# Fitting a minibinder to a Treponema phasin

A phenylalanine in a short loop between two helices is the most distinctive residue of this site on a phasin family protein from Treponema.

Target sequence: MAIGDKIKRYFDKGVTASKTAFDKGMEASKTAFNKASSAVQDFSDKSVVRIEKHQFETKKEEQLLALGKKVFEKFAGDTASAVRADDADIAPIVAEVKHCDEEIAKREEALAQKPKQD

The starting binder had 72 residues: NSLRSGLPITEKDLKWYIQQQAEESEEFRNLIKEEAKKLGISPKEVVEILQEIVVMNKEEFIEELYRLEDRQ

Here is the predicted structure of the unmutated complex.
Amino acid sequence: MAIGDKIKRYFDKGVTASKTAFDKGMEASKTAFNKASSAVQDFSDKSVVRIEKHQFETKKEEQLLALGKKVFEKFAGDTASAVRADDADIAPIVAEVKHCDEEIAKREEALAQKPKQD
Amino acid sequence: NSLRSGLPITEKDLKWYIQQQAEESEEFRNLIKEEAKKLGISPKEVVEILQEIVVMNKEEFIEELYRLEDRQ
Repeated sequence: MAIGDKIKRYFDKGVTASKTAFDKGMEASKTAFNKASSAVQDFSDKSVVRIEKHQFETKKEEQLLALGKKVFEKFAGDTASAVRADDADIAPIVAEVKHCDEEIAKREEALAQKPKQD
Repeated sequence: NSLRSGLPITEKDLKWYIQQQAEESEEFRNLIKEEAKKLGISPKEVVEILQEIVVMNKEEFIEELYRLEDRQ
């Protein structure tokens, strides 16, 4: 049985994570999903762009945290008195943050544009 | 013109997206409030149910999101 078919069966039966809503909301959960999906589809003309921007923002935060941890370990462990951008264990992190910033900026620009009307 | 990263959309991304829409879209909030009244539960519980339904149907929902984006 394909995974998609199994998921459709769960959806059609209204199985949810919330037992509190189960008895009252099996058909209403399907209705809420259909209305929510329709509203999202109708008003999210750039849904993938928004999701991808969030993905890059999250990755940037993770990389900055990793950078901070590496710098802390170097200073706290007395393995270095200075950290350089071209250090082998630093340079890839900085490059990835810069890449995330570029991808975020592209998506911010796309979100700011009105649909083309020319 | 295509602005695609190639990164896969994950379950966390979908849950975040549903929550983001609940926070930013007045129409989506109104639908959630309507369903919450019908179900006798809180709007927050409706969002959580929707998040789980979307996750259970992840592949179909992701395909629909890409389909809508391609029609721009």

All structures and outcomes here were computed, and none was measured in a laboratory. Each design mutated the running best, which was initially the starting binder.

## 1. Leu7 to Asp

Binder Leu7, in the opening loop, lay against target Gln55 and Phe56. With Asp there, computed binding fell sharply. No reliable pose emerged, probably because a short, charged side chain suited the aromatic surface poorly.

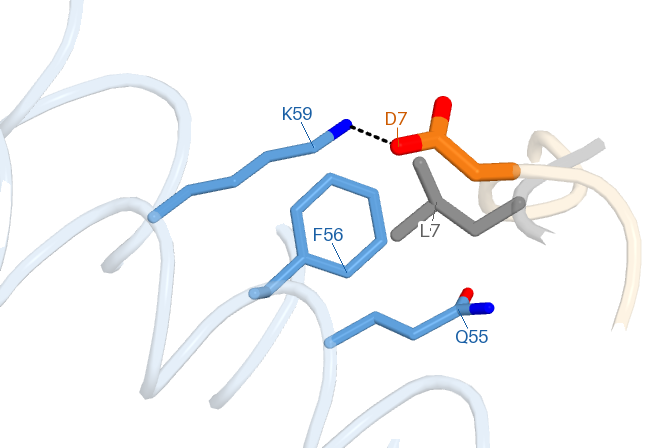
Binder Leu7 (gray) to Asp (orange), with target Gln55, Phe56 and Lys59 in blue. Each close-up shows one of several predicted models, with close polar atoms joined by dashes; the discussion ignores those that don't recur across predictions.

## 2. Glu60 to Tyr

Glu60, in binder helix 4, had no lasting target contact. The Tyr design outperformed the start in silico and became the running best. The binder shifted and Tyr60 met target Phe33, suggesting a useful aromatic pairing.

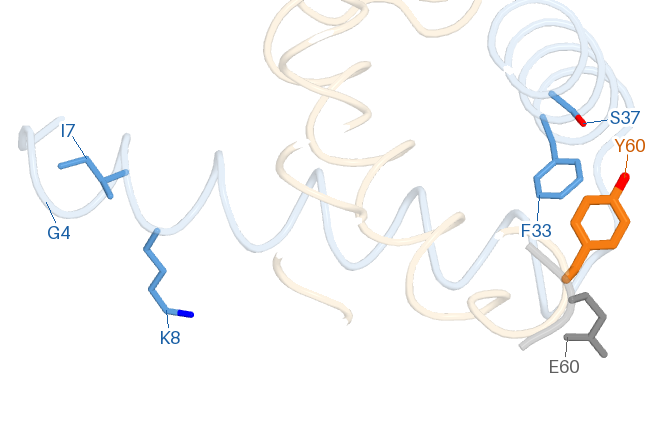
Glu60 to Tyr, with target Ile7, Phe33 and Ser37.

## 3. Ser5 to Gly, Glu27 to Val, Glu69 to Ala

Binder Ser5 hydrogen-bonded to target Glu52, while binder Glu27 lay near target Asp42 and binder Glu69 touched target Val48. The modelled interaction became far weaker. The binder could not be placed reliably, and no single mutation could be blamed.

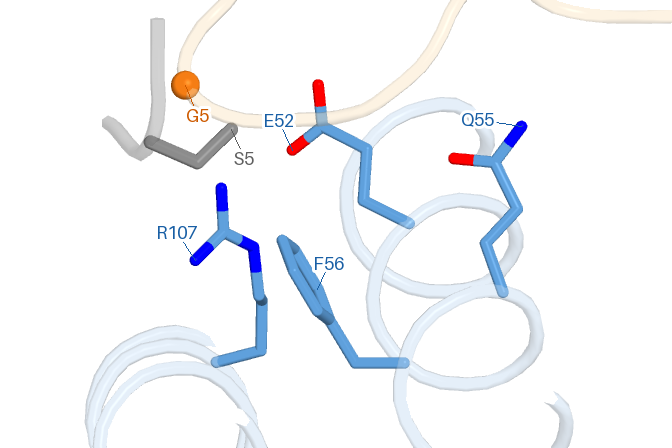
Ser5 to Gly, with target Glu52, Phe56 and Arg107.

## 4. Leu7 to Met, Pro43 to Glu, Leu68 to Arg

Binder Leu7 touched target Gln55 and Phe56, binder Pro43 in helix 3 had no regular partner, and binder Leu68 in helix 4 met target Gln41 and Ser44. Computed binding went up, and all three mutations were kept.

In a shifted pose, Arg68 hydrogen-bonded to target Ser47 and the Phe43 backbone. Met7 kept the old contacts and Glu43 made none, so Arg68 was the likeliest contributor, though this design did not isolate it.

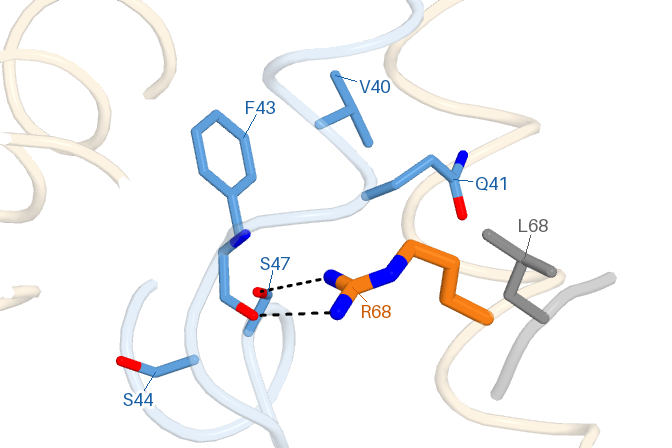
Leu68 to Arg, with target Gln41, Phe43, Ser44 and Ser47.

## 5. Tyr60 to Ser

Binder Tyr60 now touched target Phe33 and hydrogen-bonded to target Ser37. The Ser design underperformed in silico. Both contacts vanished and the pose moved, presumably because serine was too short to reach.

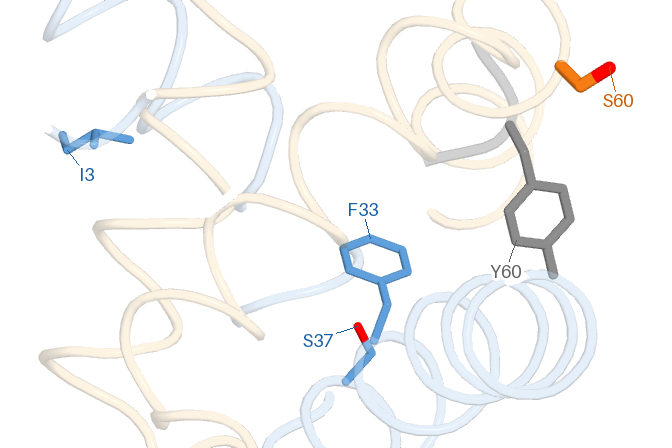
Tyr60 to Ser, with target Ile3, Phe33 and Ser37.

## 6. Asp13 to Pro, Ile18 to Met, Met56 to Leu

Asp13, in binder helix 1, touched target Ile51 and hydrogen-bonded to target Gln55. Binder Ile18 and Met56 grazed target Phe43 and Lys6, respectively. Computed binding dropped steeply.

Leu56 sat more closely on Lys6, but Pro13 lost Ile51 and the hydrogen bond, and binder Ser5 left target Glu52. Proline may have disturbed the helix and neighbouring loop, although its effect was not separated from the others.

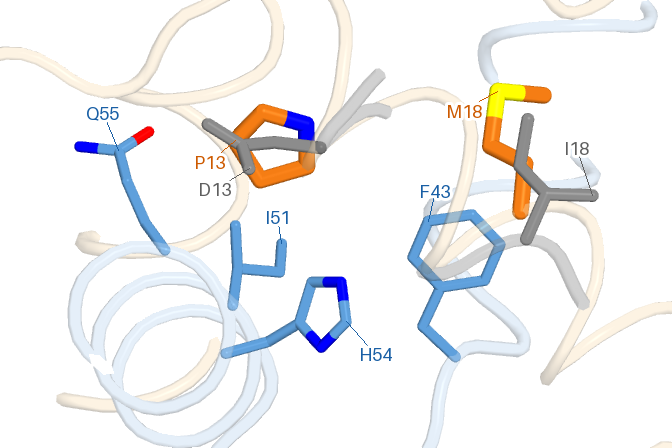
Asp13 to Pro and Ile18 to Met, with target Phe43, Ile51 and Gln55.

## 7. Leu3 to Arg

Leu3, in the binder's opening loop, rested on target Lys106 and Arg107. Arg weakened the modelled interaction. It only brushed target Glu52, which binder Ser5 released. Repulsion from the two basic residues plausibly displaced the loop.

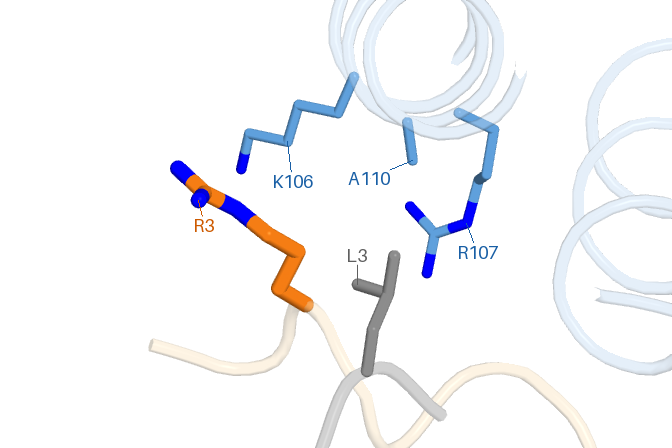
Leu3 to Arg, with target Lys106, Arg107 and Ala110.

## 8. Arg68 to Trp

Binder Arg68 hydrogen-bonded to target Ser47 and the Phe43 backbone. In silico, Trp underperformed by a wide margin. It touched target Phe33, Ser37, Phe43 and Ser44 in an altered pose but made neither bond. Broad packing apparently could not replace those polar links.

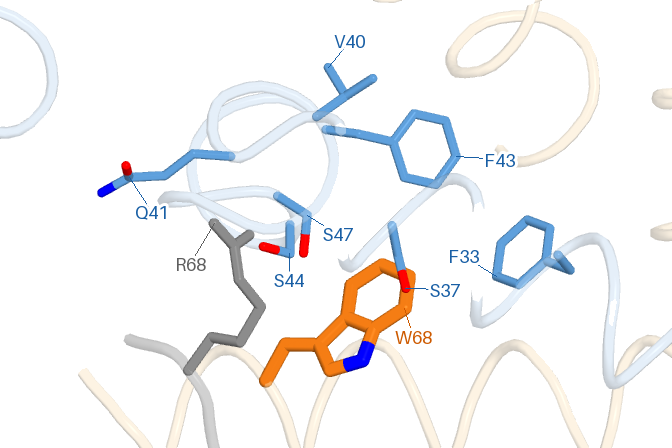
Arg68 to Trp, with target Phe33, Phe43, Ser44 and Ser47.

## 9. Phe61 to His

Phe61, in binder helix 4, covered target Phe33, Ala36, Ser37 and Val40. His sent computed binding far down. The pose shifted and the new ring kept only Phe33, probably being too small and polar for this largely hydrophobic patch.

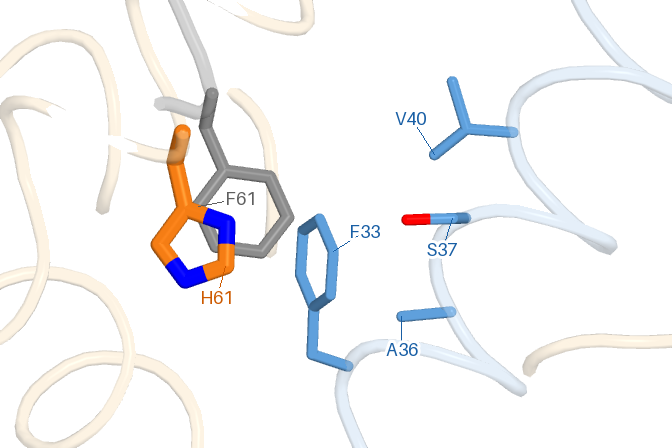
Phe61 to His, with target Phe33, Ala36, Ser37 and Val40.

## 10. Ser5 to Asn

Binder Ser5 touched target Phe56 and hydrogen-bonded to target Glu52 through both backbone and side chain. The modelled interaction grew much weaker with Asn. Only the Phe56 contact survived, and binder Leu3 lost target Arg107. The loop's geometry seemed to require the small hydroxyl side chain.

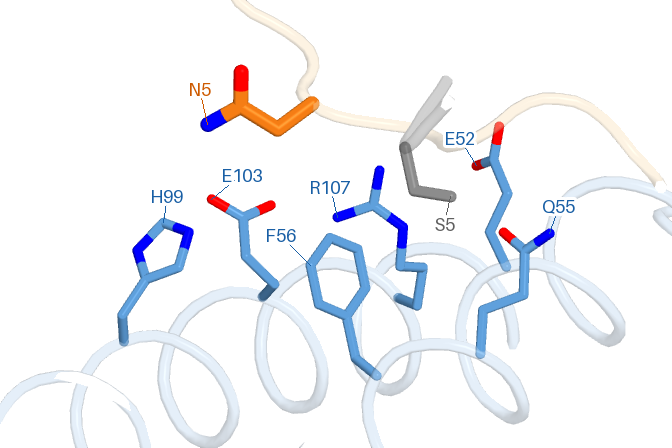
Ser5 to Asn, with target Glu52, Phe56 and Arg107.

## 11. Glu27 to Val

Glu27, in binder helix 2, lay against target Asp42. Val strengthened the modelled interaction, giving a new running best. It still touched Asp42, so relief of charge repulsion was the likely benefit. In hindsight, the loss in design 3 probably came from the other mutations, although the background differed.

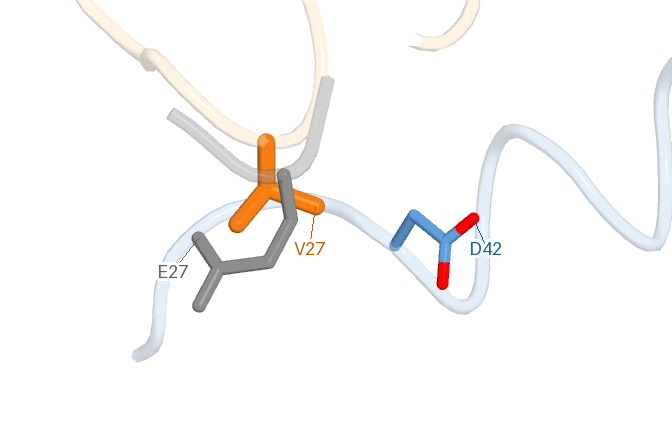
Glu27 to Val, with target Asp42.

## 12. Ile49 to Gly

Ile49, in binder helix 3, skimmed target Ile3 and Ile7. Computed binding stayed about level with Gly, and Ile was retained. Glycine had no persistent contact, suggesting that those glancing touches mattered little.

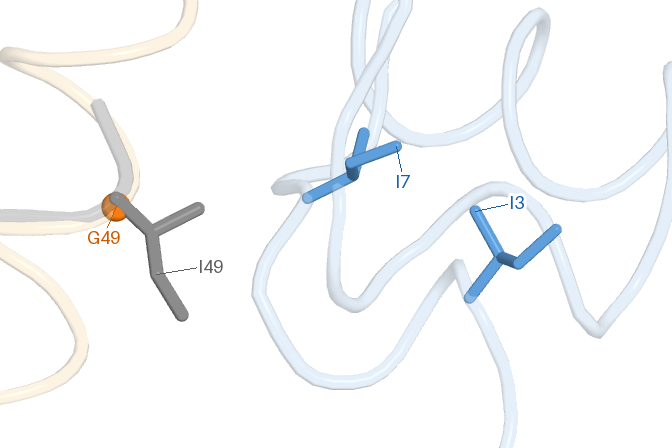
Ile49 to Gly, with target Ile3 and Ile7.

## 13. Met7 to Lys, Tyr17 to Ala, Arg68 to Leu

Binder Met7 touched target Gln55 and Phe56. Tyr17, in binder helix 1, spanned target Phe43, Ser47, Arg50 and Ile51, while binder Arg68 bonded to Phe43 and Ser47. This design greatly underperformed in silico.

Lys7 kept both partners, but Ala17 retained only Phe43 and Ile51, and Leu68 only target Gln41. Lost hydrogen bonds were a plausible cause, with each mutation's share unresolved.

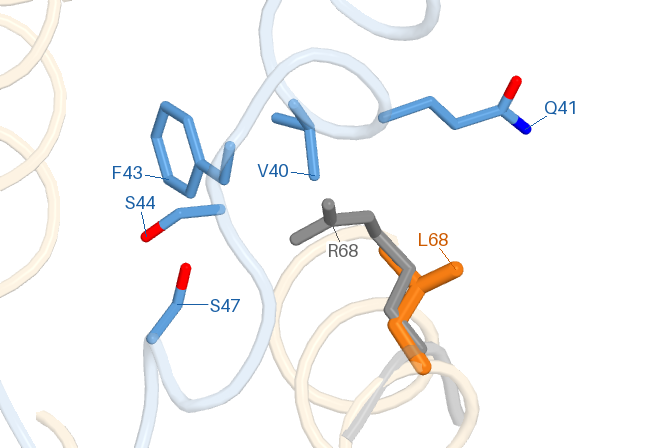
Arg68 to Leu, with target Gln41, Phe43 and Ser47.

## 14. Val54 to Leu

Val54, in binder helix 3, made marginal contact with target Ala36. Computed binding went down heavily with Leu. The longer side chain reached target Phe33, while binder Arg68 lost its bond to target Ser47. The added bulk may have nudged the interface out of alignment.

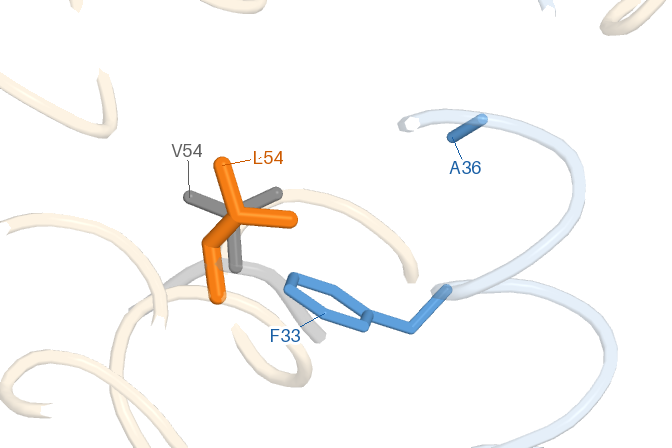
Val54 to Leu, with target Phe33 and Ala36.

## 15. Arg68 to Leu

Binder Arg68 lay along target Val40, Gln41 and Phe43 while making its two hydrogen bonds. Restoring Leu alone left the modelled interaction far weaker. Leu touched Val40 and Gln41 but could form neither bond. As with Trp, this pointed to arginine's polar tip as the valuable feature.

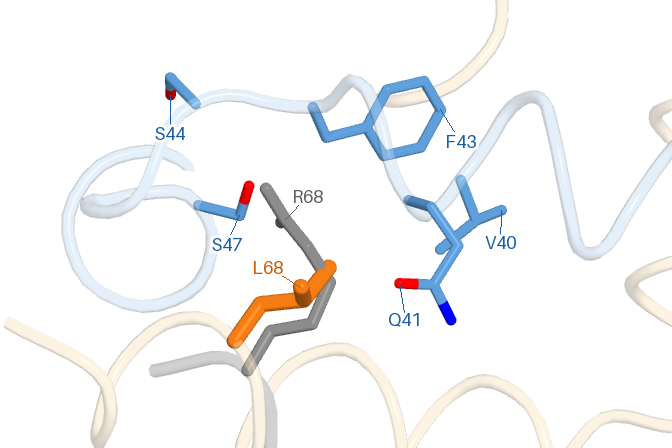
Arg68 to Leu, with target Val40, Gln41, Phe43 and Ser47.

## 16. Tyr17 to Leu

Binder Tyr17 contacted target Phe43, Arg50 and Ile51 and hydrogen-bonded to target Ser47. The Leu design underperformed severely in silico. It lost that bond and the Arg50 contact, and binder Gln21 lost its bonds to target Ser44. Hydrophobic packing alone appeared insufficient here.

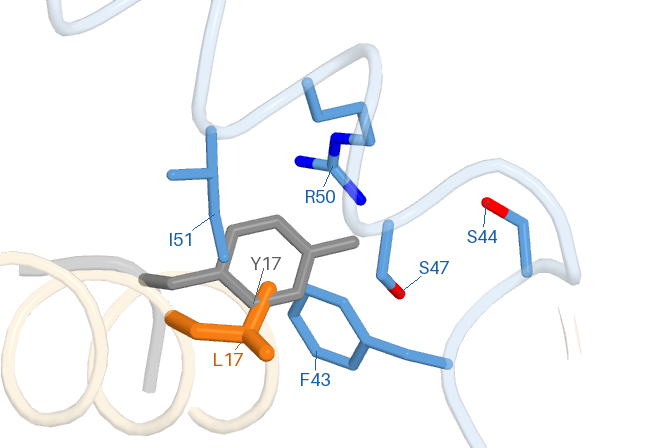
Tyr17 to Leu, with target Phe43, Ser47, Arg50 and Ile51.

## What the predictions favored

Design 11 was the overall best and far outperformed the start in silico. It carried Leu7 to Met, Glu27 to Val, Pro43 to Glu, Glu60 to Tyr and Leu68 to Arg, and its interface was predicted with confidence.

Final sequence: NSLRSGMPITEKDLKWYIQQQAEESEVFRNLIKEEAKKLGISEKEVVEILQEIVVMNKEYFIEELYRREDRQ

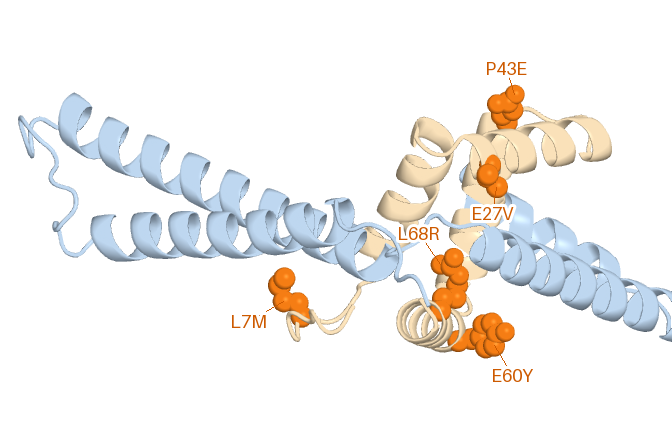
The final complex, with the target pale blue, the binder pale orange and side chains differing from the start as orange spheres.

Around target Phe43 and Ser47, the predictions favored long side chains that both packed and hydrogen-bonded, namely binder Tyr17 and Arg68. The target patch from Phe33 to Val40 suited the large aromatic rings of binder Tyr60 and Phe61, and target Asp42 suited an uncharged neighbour, binder Val27. In the binder's opening loop, the preferred residues were Leu3 against target Lys106 and Arg107, Ser5 bonded to target Glu52, and Leu or Met at position 7 against target Phe56.

The predictions disfavored like charges facing each other, Asp at binder position 7, extra bulk at 5 or 54, smaller polar replacements for the rings at 60 and 61, and trading the hydrogen bonds at 17 or 68 for packing alone.